# Mutating a minibinder against a rhodanese-like protein

The target was a rhodanese-like domain-containing protein from Paracoccaceae.

Target sequence: MRMAHGRRVSALGLAASSVLLATSRLHVQARTIWSAGEAYDALLADRARVIDIRSREDWLETGVGARIWPISMHEDRFLDRVFATKTLTRDRTVGLICATGGRSGSVMPALQRAGCDGYADISEGMLGSRRRTGWLAAGMPVVSLGAAITSLPEELS

Starting binder: GDGDDEDEREEDFVKFMISLWKLLEHNPAYREFLINNGIITKEGVEQVKKDSKISKKKLKKLRAKQ

Predicted complex (target, then binder):
């Protein structure tokens, strides 16, 4: 009977149980804010792409996270490259990471106002803070800026 | 300062909104491409337009305080 309705996308599990509904709400919330570990897991699973929006000086100082693309918000064509990243990644989520979450936390609301879906904020950043570990302290891997640039798709250069 | 991080975040947001509207306004074919590929929405373009006007006013106020 219930499967015969067909036309309700059901949101897969809306009619199921309170546990599934609560899990769905928590899952939706978690998809827009990621820990460093969640981001790295998603990168390894090929469910995400991540861009590091810090300055070139910051990238040189710390390196860039492994599998992360350096696309600075302080350089020309940032907006175009942010949109191009989503175009290139199809159904994958595009994560944003900055130093401590301040800059990515400013960019995310702006993208949402434009109607962009499929971006996530790695809000703890590379460096972390009092309450957040950060990519580096969490032990997530880094590569040199040179290596990160070599891995950057030509379309995002 | 109590408002430093908030002022920096607000300035970053308003600069981003101004730049985003400028890109969309001056590049209608690109805007249409982004809409057609589901990157942005028509409703989002209108929101960005409105927010850009507010953001220019806010940026002026933020820079006057410096």

All structures were computed, and every statement about binding rests on their modelled interfaces rather than on measurement.

## Step 1: R9Q and D12Y

With R9Q and D12Y in helix 1, the binder was predicted to bind more tightly. Asp12 had formed a salt bridge with target Arg103; Tyr12 lost it but lay against Met73 and His74 as well as Arg103. Gln9 kept the backbone hydrogen bond to target Ser106 and added contact with Gly102. The ring's broader coverage may have helped, though neither mutation was tested alone. Both were carried forward.

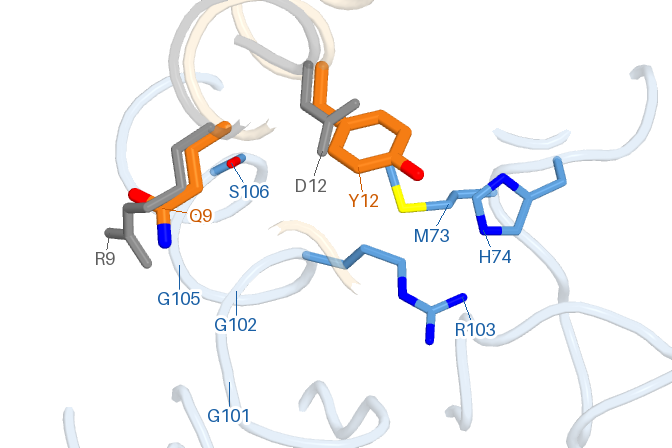
R9Q and D12Y near target Met73, His74, Gly102, Arg103 and Ser106, with old side chains gray, new ones orange and target residues blue. These views use one predicted model apiece and draw its polar contacts as dashes; the description keeps to bonds found in a majority of the models.

## Step 2: Y12D and F33Y

Combining Y12D with F33Y weakened predicted binding. Asp12 recovered its salt bridge to target Arg103 but left Met73 and His74, while Tyr33 in helix 2 only grazed Thr87, as phenylalanine had. This suggested that aromatic packing at position 12 outweighed the charge pair, although F33Y may have contributed.

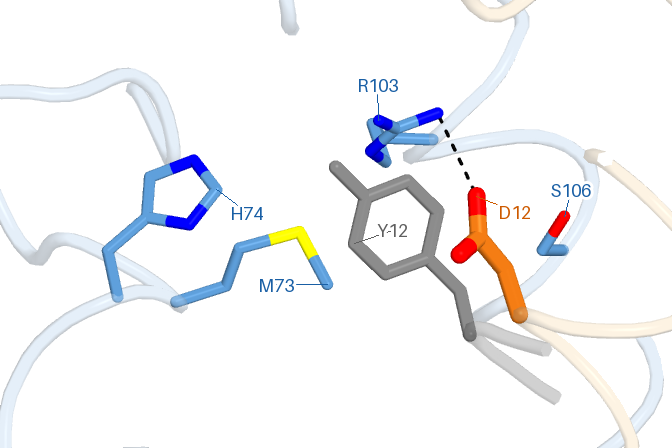
Y12D beside target Met73, His74 and Arg103.

## Step 3: F33M and L34S

The helix 2 mutations F33M and L34S left predicted binding about the same. Met33 lost the faint contact with target Thr87, and Ser34 still touched Phe83. Binder Tyr30 gained contact with Phe83 while Thr41 lost its backbone hydrogen bond to target Ala114, so gains and losses may have cancelled.

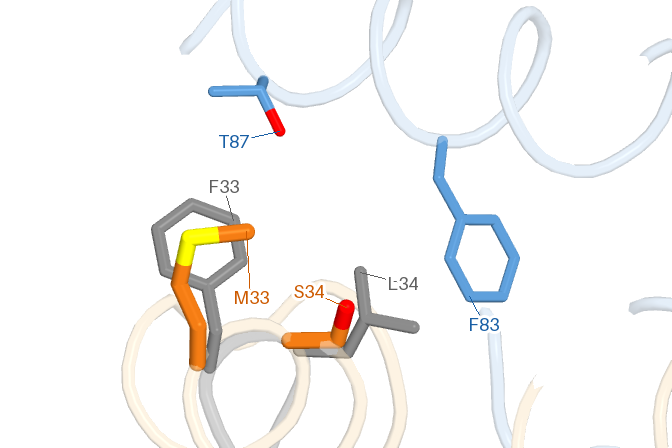
F33M and L34S near target Phe83 and Thr87.

## Step 4: F33Q and Q47N

F33Q with Q47N made little predicted difference. Gln33 had no lasting contact with the target. In helix 3, Asn47 stayed against target Arg113 and added a hydrogen bond to its backbone, without evident benefit.

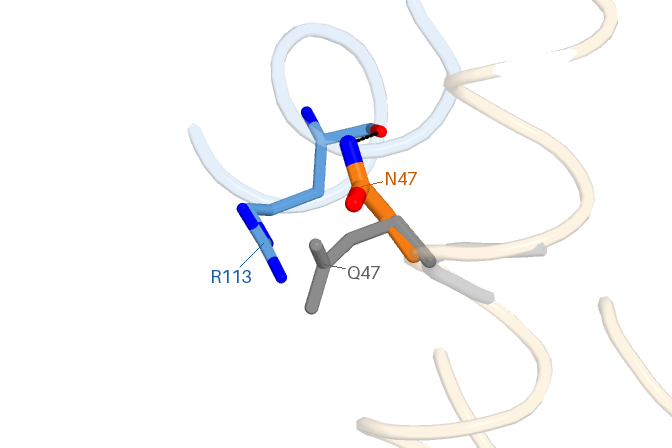
Q47N beside target Arg113.

## Step 5: I40V

Predicted binding was essentially unchanged by I40V. This loop residue rested on target Phe83 before and after, so the slightly smaller branched side chain apparently sufficed.

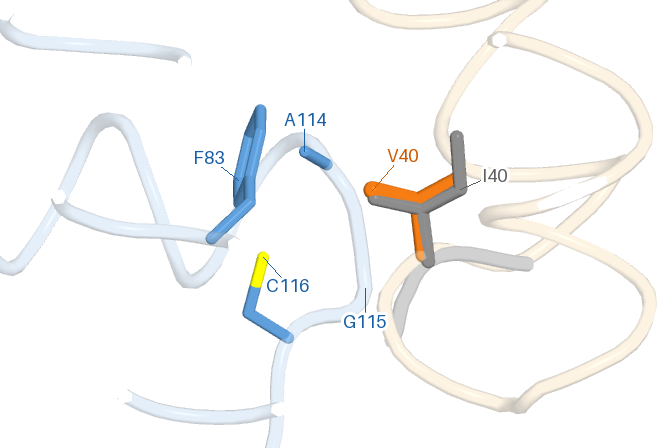
I40V near target Phe83 and Ala114.

## Step 6: D4F and F16Y

The variant carrying D4F and F16Y was predicted to bind more weakly. In the opening loop, Phe4 exchanged a hydrogen bond to target Thr100 for packing on Gly102, Arg103 and Ser106. In helix 1, Phe16 had contacted target Phe78, Leu79, Val107, Ala110 and Leu111; Tyr16 lost Leu111 and reached Ser106. Binder Gln9 and Tyr12 also lost contacts, which either mutation could have caused.

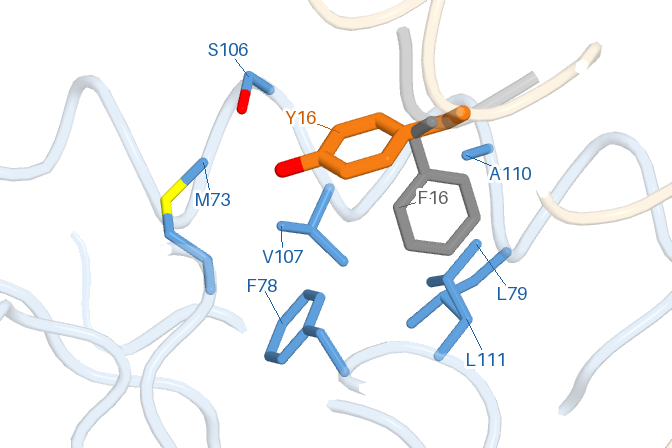
F16Y among target Phe78, Leu79, Ser106, Val107, Ala110 and Leu111.

## Step 7: G3P and F16K

G3P and F16K together were predicted to bind about as tightly as the best design so far. Pro3 settled on target Gly102 and Arg103, which glycine had only brushed. Lys16 kept Phe78, Leu79 and Ala110, presumably through its hydrocarbon stem, but lost Val107 and Leu111. Gains in the opening loop, including hydrogen bonds from binder Asp2 to target Thr100, may have compensated.

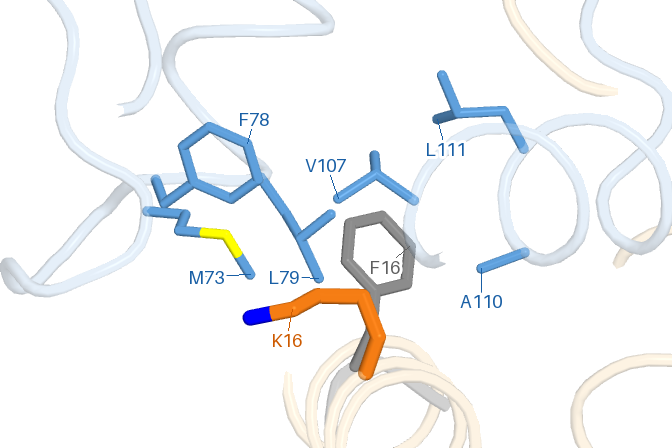
F16K near target Phe78, Leu79, Val107 and Ala110.

## Step 8: F16R and G44Y

Predicted binding fell sharply with F16R and G44Y. The complex could not be modelled reliably, leaving no new contacts to interpret. Arginine might have suited the nonpolar patch poorly, or tyrosine might have crowded helix 3, where Gly44 had lain close to target Arg113, Ala114 and Gly115.

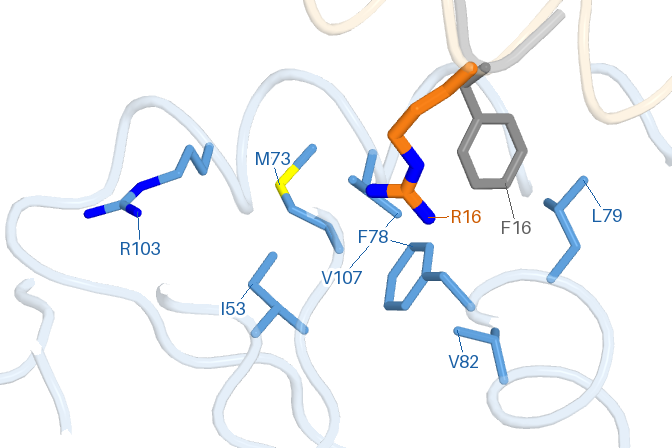
F16R laid onto the earlier design's pose, near target Phe78, Leu79 and Val107.

## Step 9: E10M and H26F

E10M and H26F, both in helix 1, had no clear effect on predicted binding. Neither original residue had engaged the target consistently, nor did Phe26. Met10 reached target Ser17, Ser18 and Leu21, outside the main site, but these contacts brought no apparent advantage.

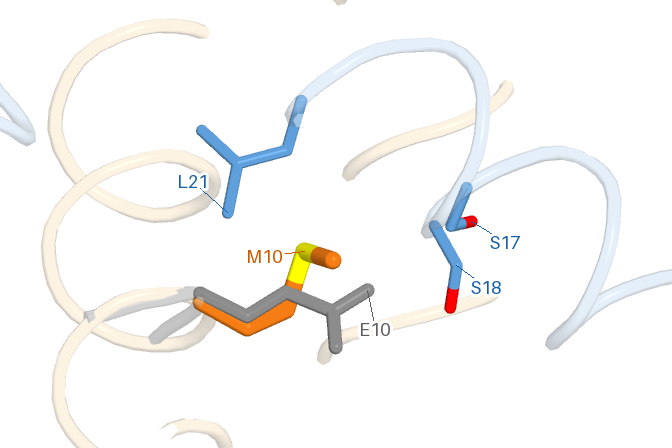
E10M near target Ser17, Ser18 and Leu21, with the old binder laid onto the new pose.

## Step 10: H26D

H26D alone was likewise predicted to be neutral. Neither histidine nor aspartate held any contact with the target, consistent with a position outside the interface.

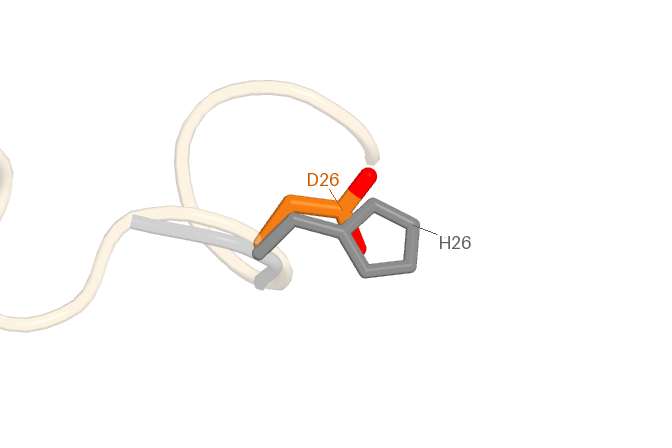
H26D, with no target residue close enough to be drawn.

## Step 11: F13Y

The F13Y variant was predicted to bind much as before. In helix 1, either ring lay on target Pro109 and Ala110, and the added hydroxyl found no hydrogen-bond partner on the target.

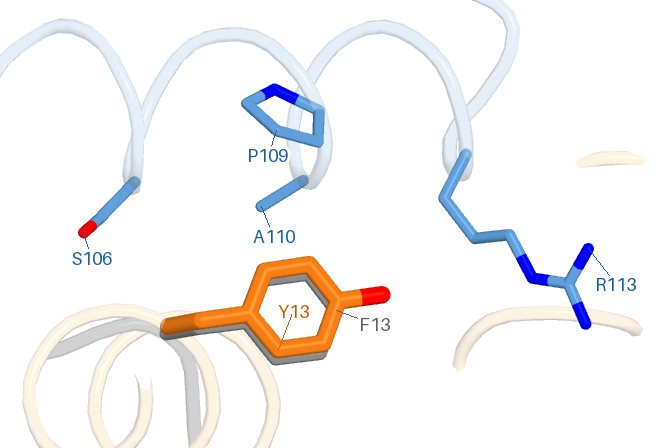
F13Y beside target Pro109 and Ala110.

## Step 12: D2Y and I40Y

The loop mutations D2Y and I40Y were predicted to make binding far weaker, and no dependable binding mode emerged. Asp2, though near the like-charged target Asp58, had formed a salt bridge and a backbone hydrogen bond with Arg103; Ile40 had rested on Phe83. Losing that charge or enlarging position 40 could each have been responsible.

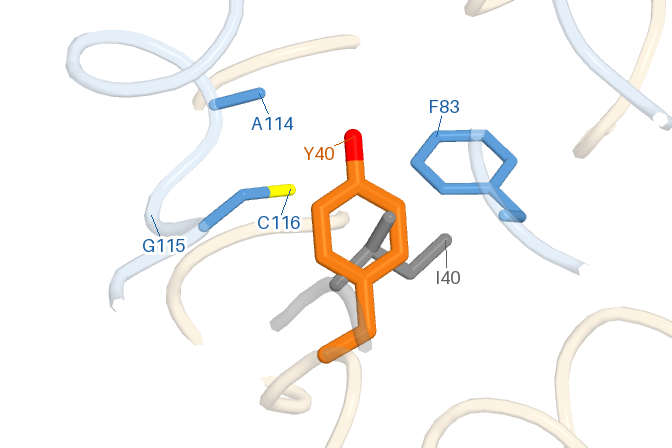
I40Y near target Phe83, Ala114 and Gly115.

## Step 13: G1S

G1S scarcely altered predicted binding. The terminal glycine had only skimmed target Arg103, and serine made no persistent contact, so little seemed to be at stake.

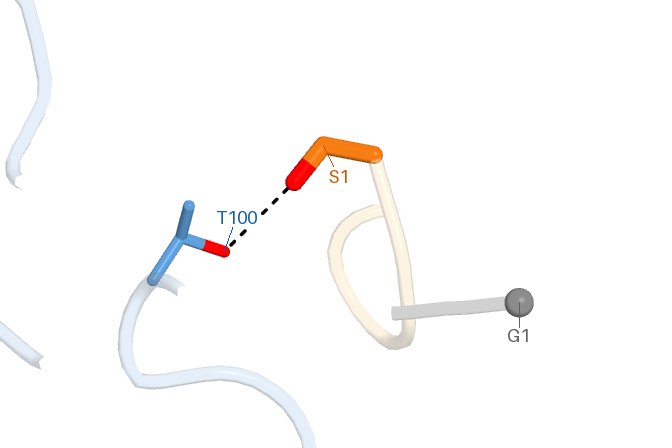
G1S near target Thr100, with the old binder laid onto the new pose.

## Step 14: Y30R and G44V

With Y30R and G44V, the binder was predicted to bind much more weakly. Tyr30 had lightly touched target Asp80 and Phe83; Arg30 formed a salt bridge with Asp80, and Val44 pressed on Gly115. However, the binder shifted, separating its Gln9 from target Gly102 and Ser106, and its Tyr12 from His74. Both replacements of Gly44 had now accompanied large losses, suggesting limited room there, though neither was isolated.

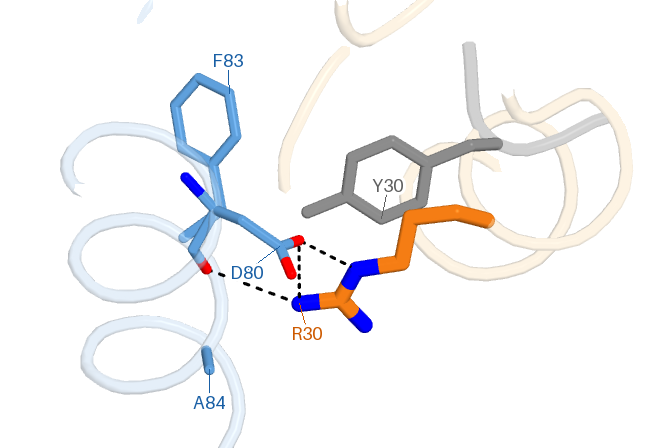
Y30R near target Asp80 and Phe83.

## Step 15: F13W

F13W was predicted to weaken binding. Tryptophan covered the same target residues as phenylalanine, Pro109 and Ala110, while binder Thr41 lost contact with target Gly115. The contacts explained little, though the double ring may have been too bulky where single rings fitted.

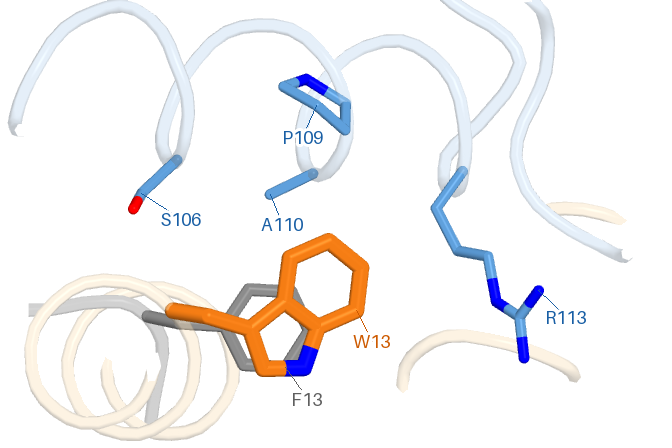
F13W beside target Pro109 and Ala110.

## Step 16: F16H and L20A

Weaker binding was predicted for F16H with L20A in helix 1. His16 hydrogen-bonded to the backbone of target Met73 but withdrew from Val107, Ala110 and Leu111. Ala20 kept target Leu79 but no longer reached Phe83. The new polar bond probably could not repay the lost nonpolar packing.

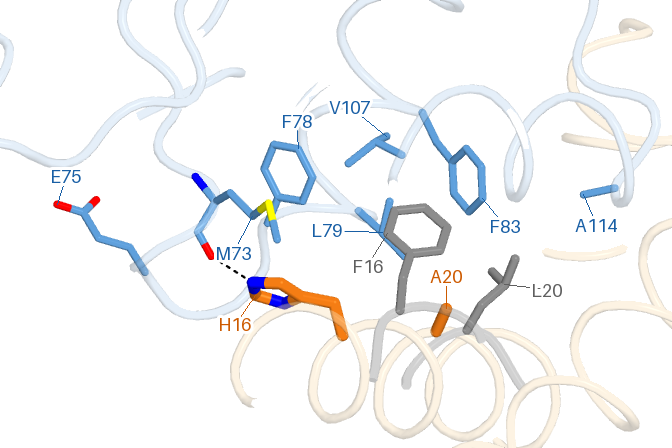
F16H and L20A near target Met73, Leu79, Phe83 and Val107.

## Step 17: Q9D and S19R

The helix 1 pair Q9D and S19R lowered predicted affinity. Asp9 retained the backbone hydrogen bond to target Ser106 but lost Gly102. Where serine had grazed target Leu79, Arg19 packed against it and hydrogen-bonded to the backbones of Met73 and Glu75. Binder Tyr12 lost target His74, so the new bonds may have disturbed existing packing.

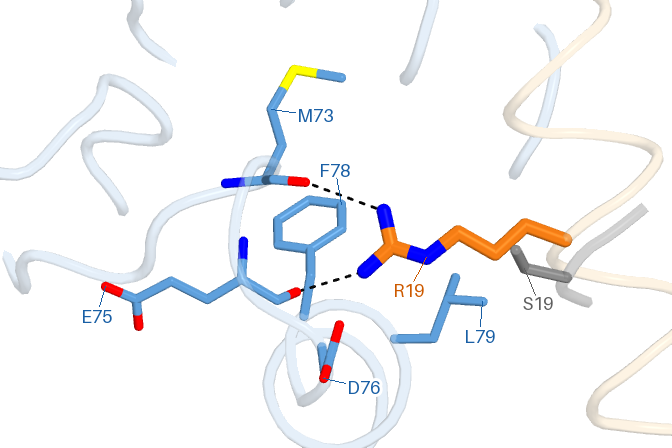
S19R near target Met73, Glu75 and Leu79.

## Step 18: F16I

The F16I variant was predicted to bind more tightly. Ile16 kept target Leu79, Val107 and Ala110, gave up Phe78 and Leu111, and gained Ser106. Nearby, binder Met17 reached target Arg113 and binder Leu23 reached Phe83. A compact, nonpolar side chain may have let helix 1 sit more snugly. The mutation was carried forward.

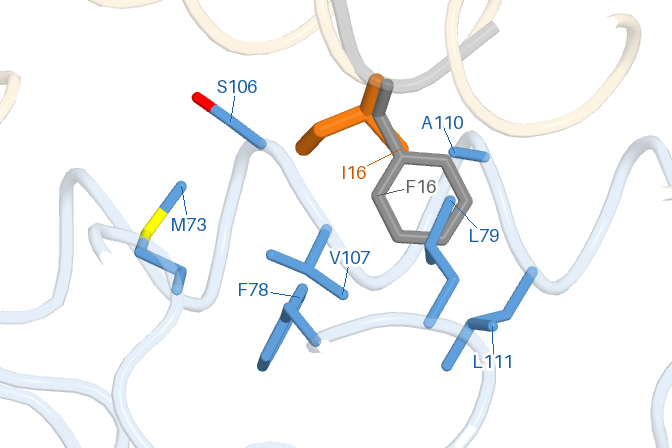
F16I among target Leu79, Ser106, Val107 and Ala110.

## Step 19: K65R

K65R left predicted binding unchanged. Near the end of helix 3, neither basic side chain maintained contact with the target, and lysine was retained.

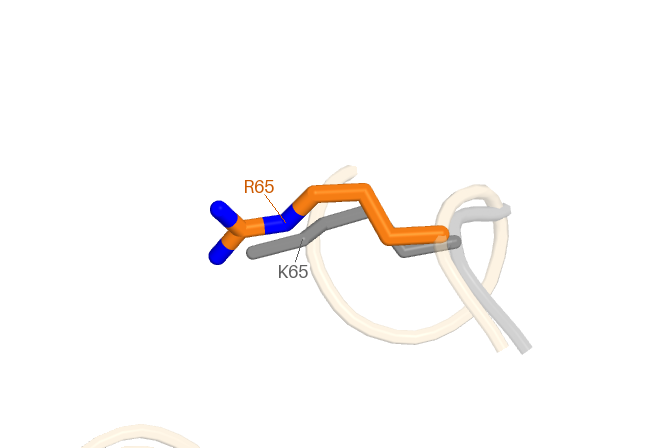
K65R, with no target residue near enough to be shown.

## The resulting design

The best design overall carried R9Q, D12Y and F16I. Its interface was modelled with confidence, and it was predicted to bind far more tightly than the starting binder.

Final sequence: GDGDDEDEQEEYFVKIMISLWKLLEHNPAYREFLINNGIITKEGVEQVKKDSKISKKKLKKLRAKQ

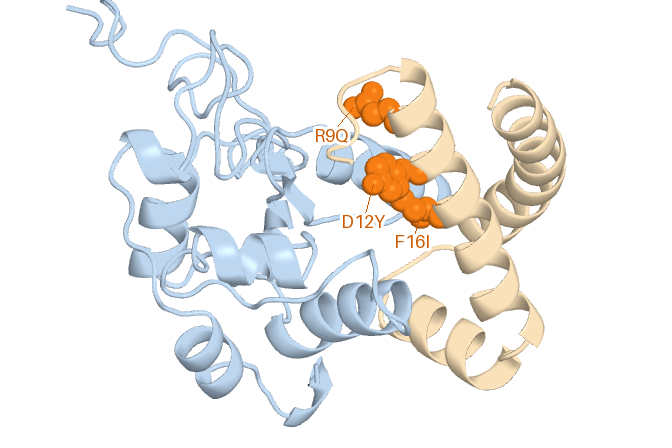
The whole final complex, with the target pale blue, the binder pale orange and the side chains that differ from the start as orange spheres.

## What the predictions favored

The predictions favored a largely nonpolar face on helix 1. Isoleucine at binder position 16 suited target Leu79, Val107 and Ala110, and was the only improvement traced to a single mutation. Tyrosine at 12, accompanied by Gln9, covered target Met73, His74 and Arg103. Position 13 accepted phenylalanine or tyrosine against target Pro109 and Ala110, but disfavored tryptophan.

Binder Leu20, Leu23, Leu34, Ile39 and Ile40 gathered around target Phe83, with valine tolerated at 40. Polar contacts flanked this core: binder Asp2 with target Arg103, Asp4 with Thr100, Asp51 with Arg113, and the Thr41 backbone with Ala114.

The models also argued for keeping Gly44 and Leu20 and avoiding aromatic residues at 2, 4 and 40, although that evidence came from paired mutations. New hydrogen bonds or salt bridges gave no predicted gain when existing packing was lost, and changes at positions 1, 26 and 65 mattered little.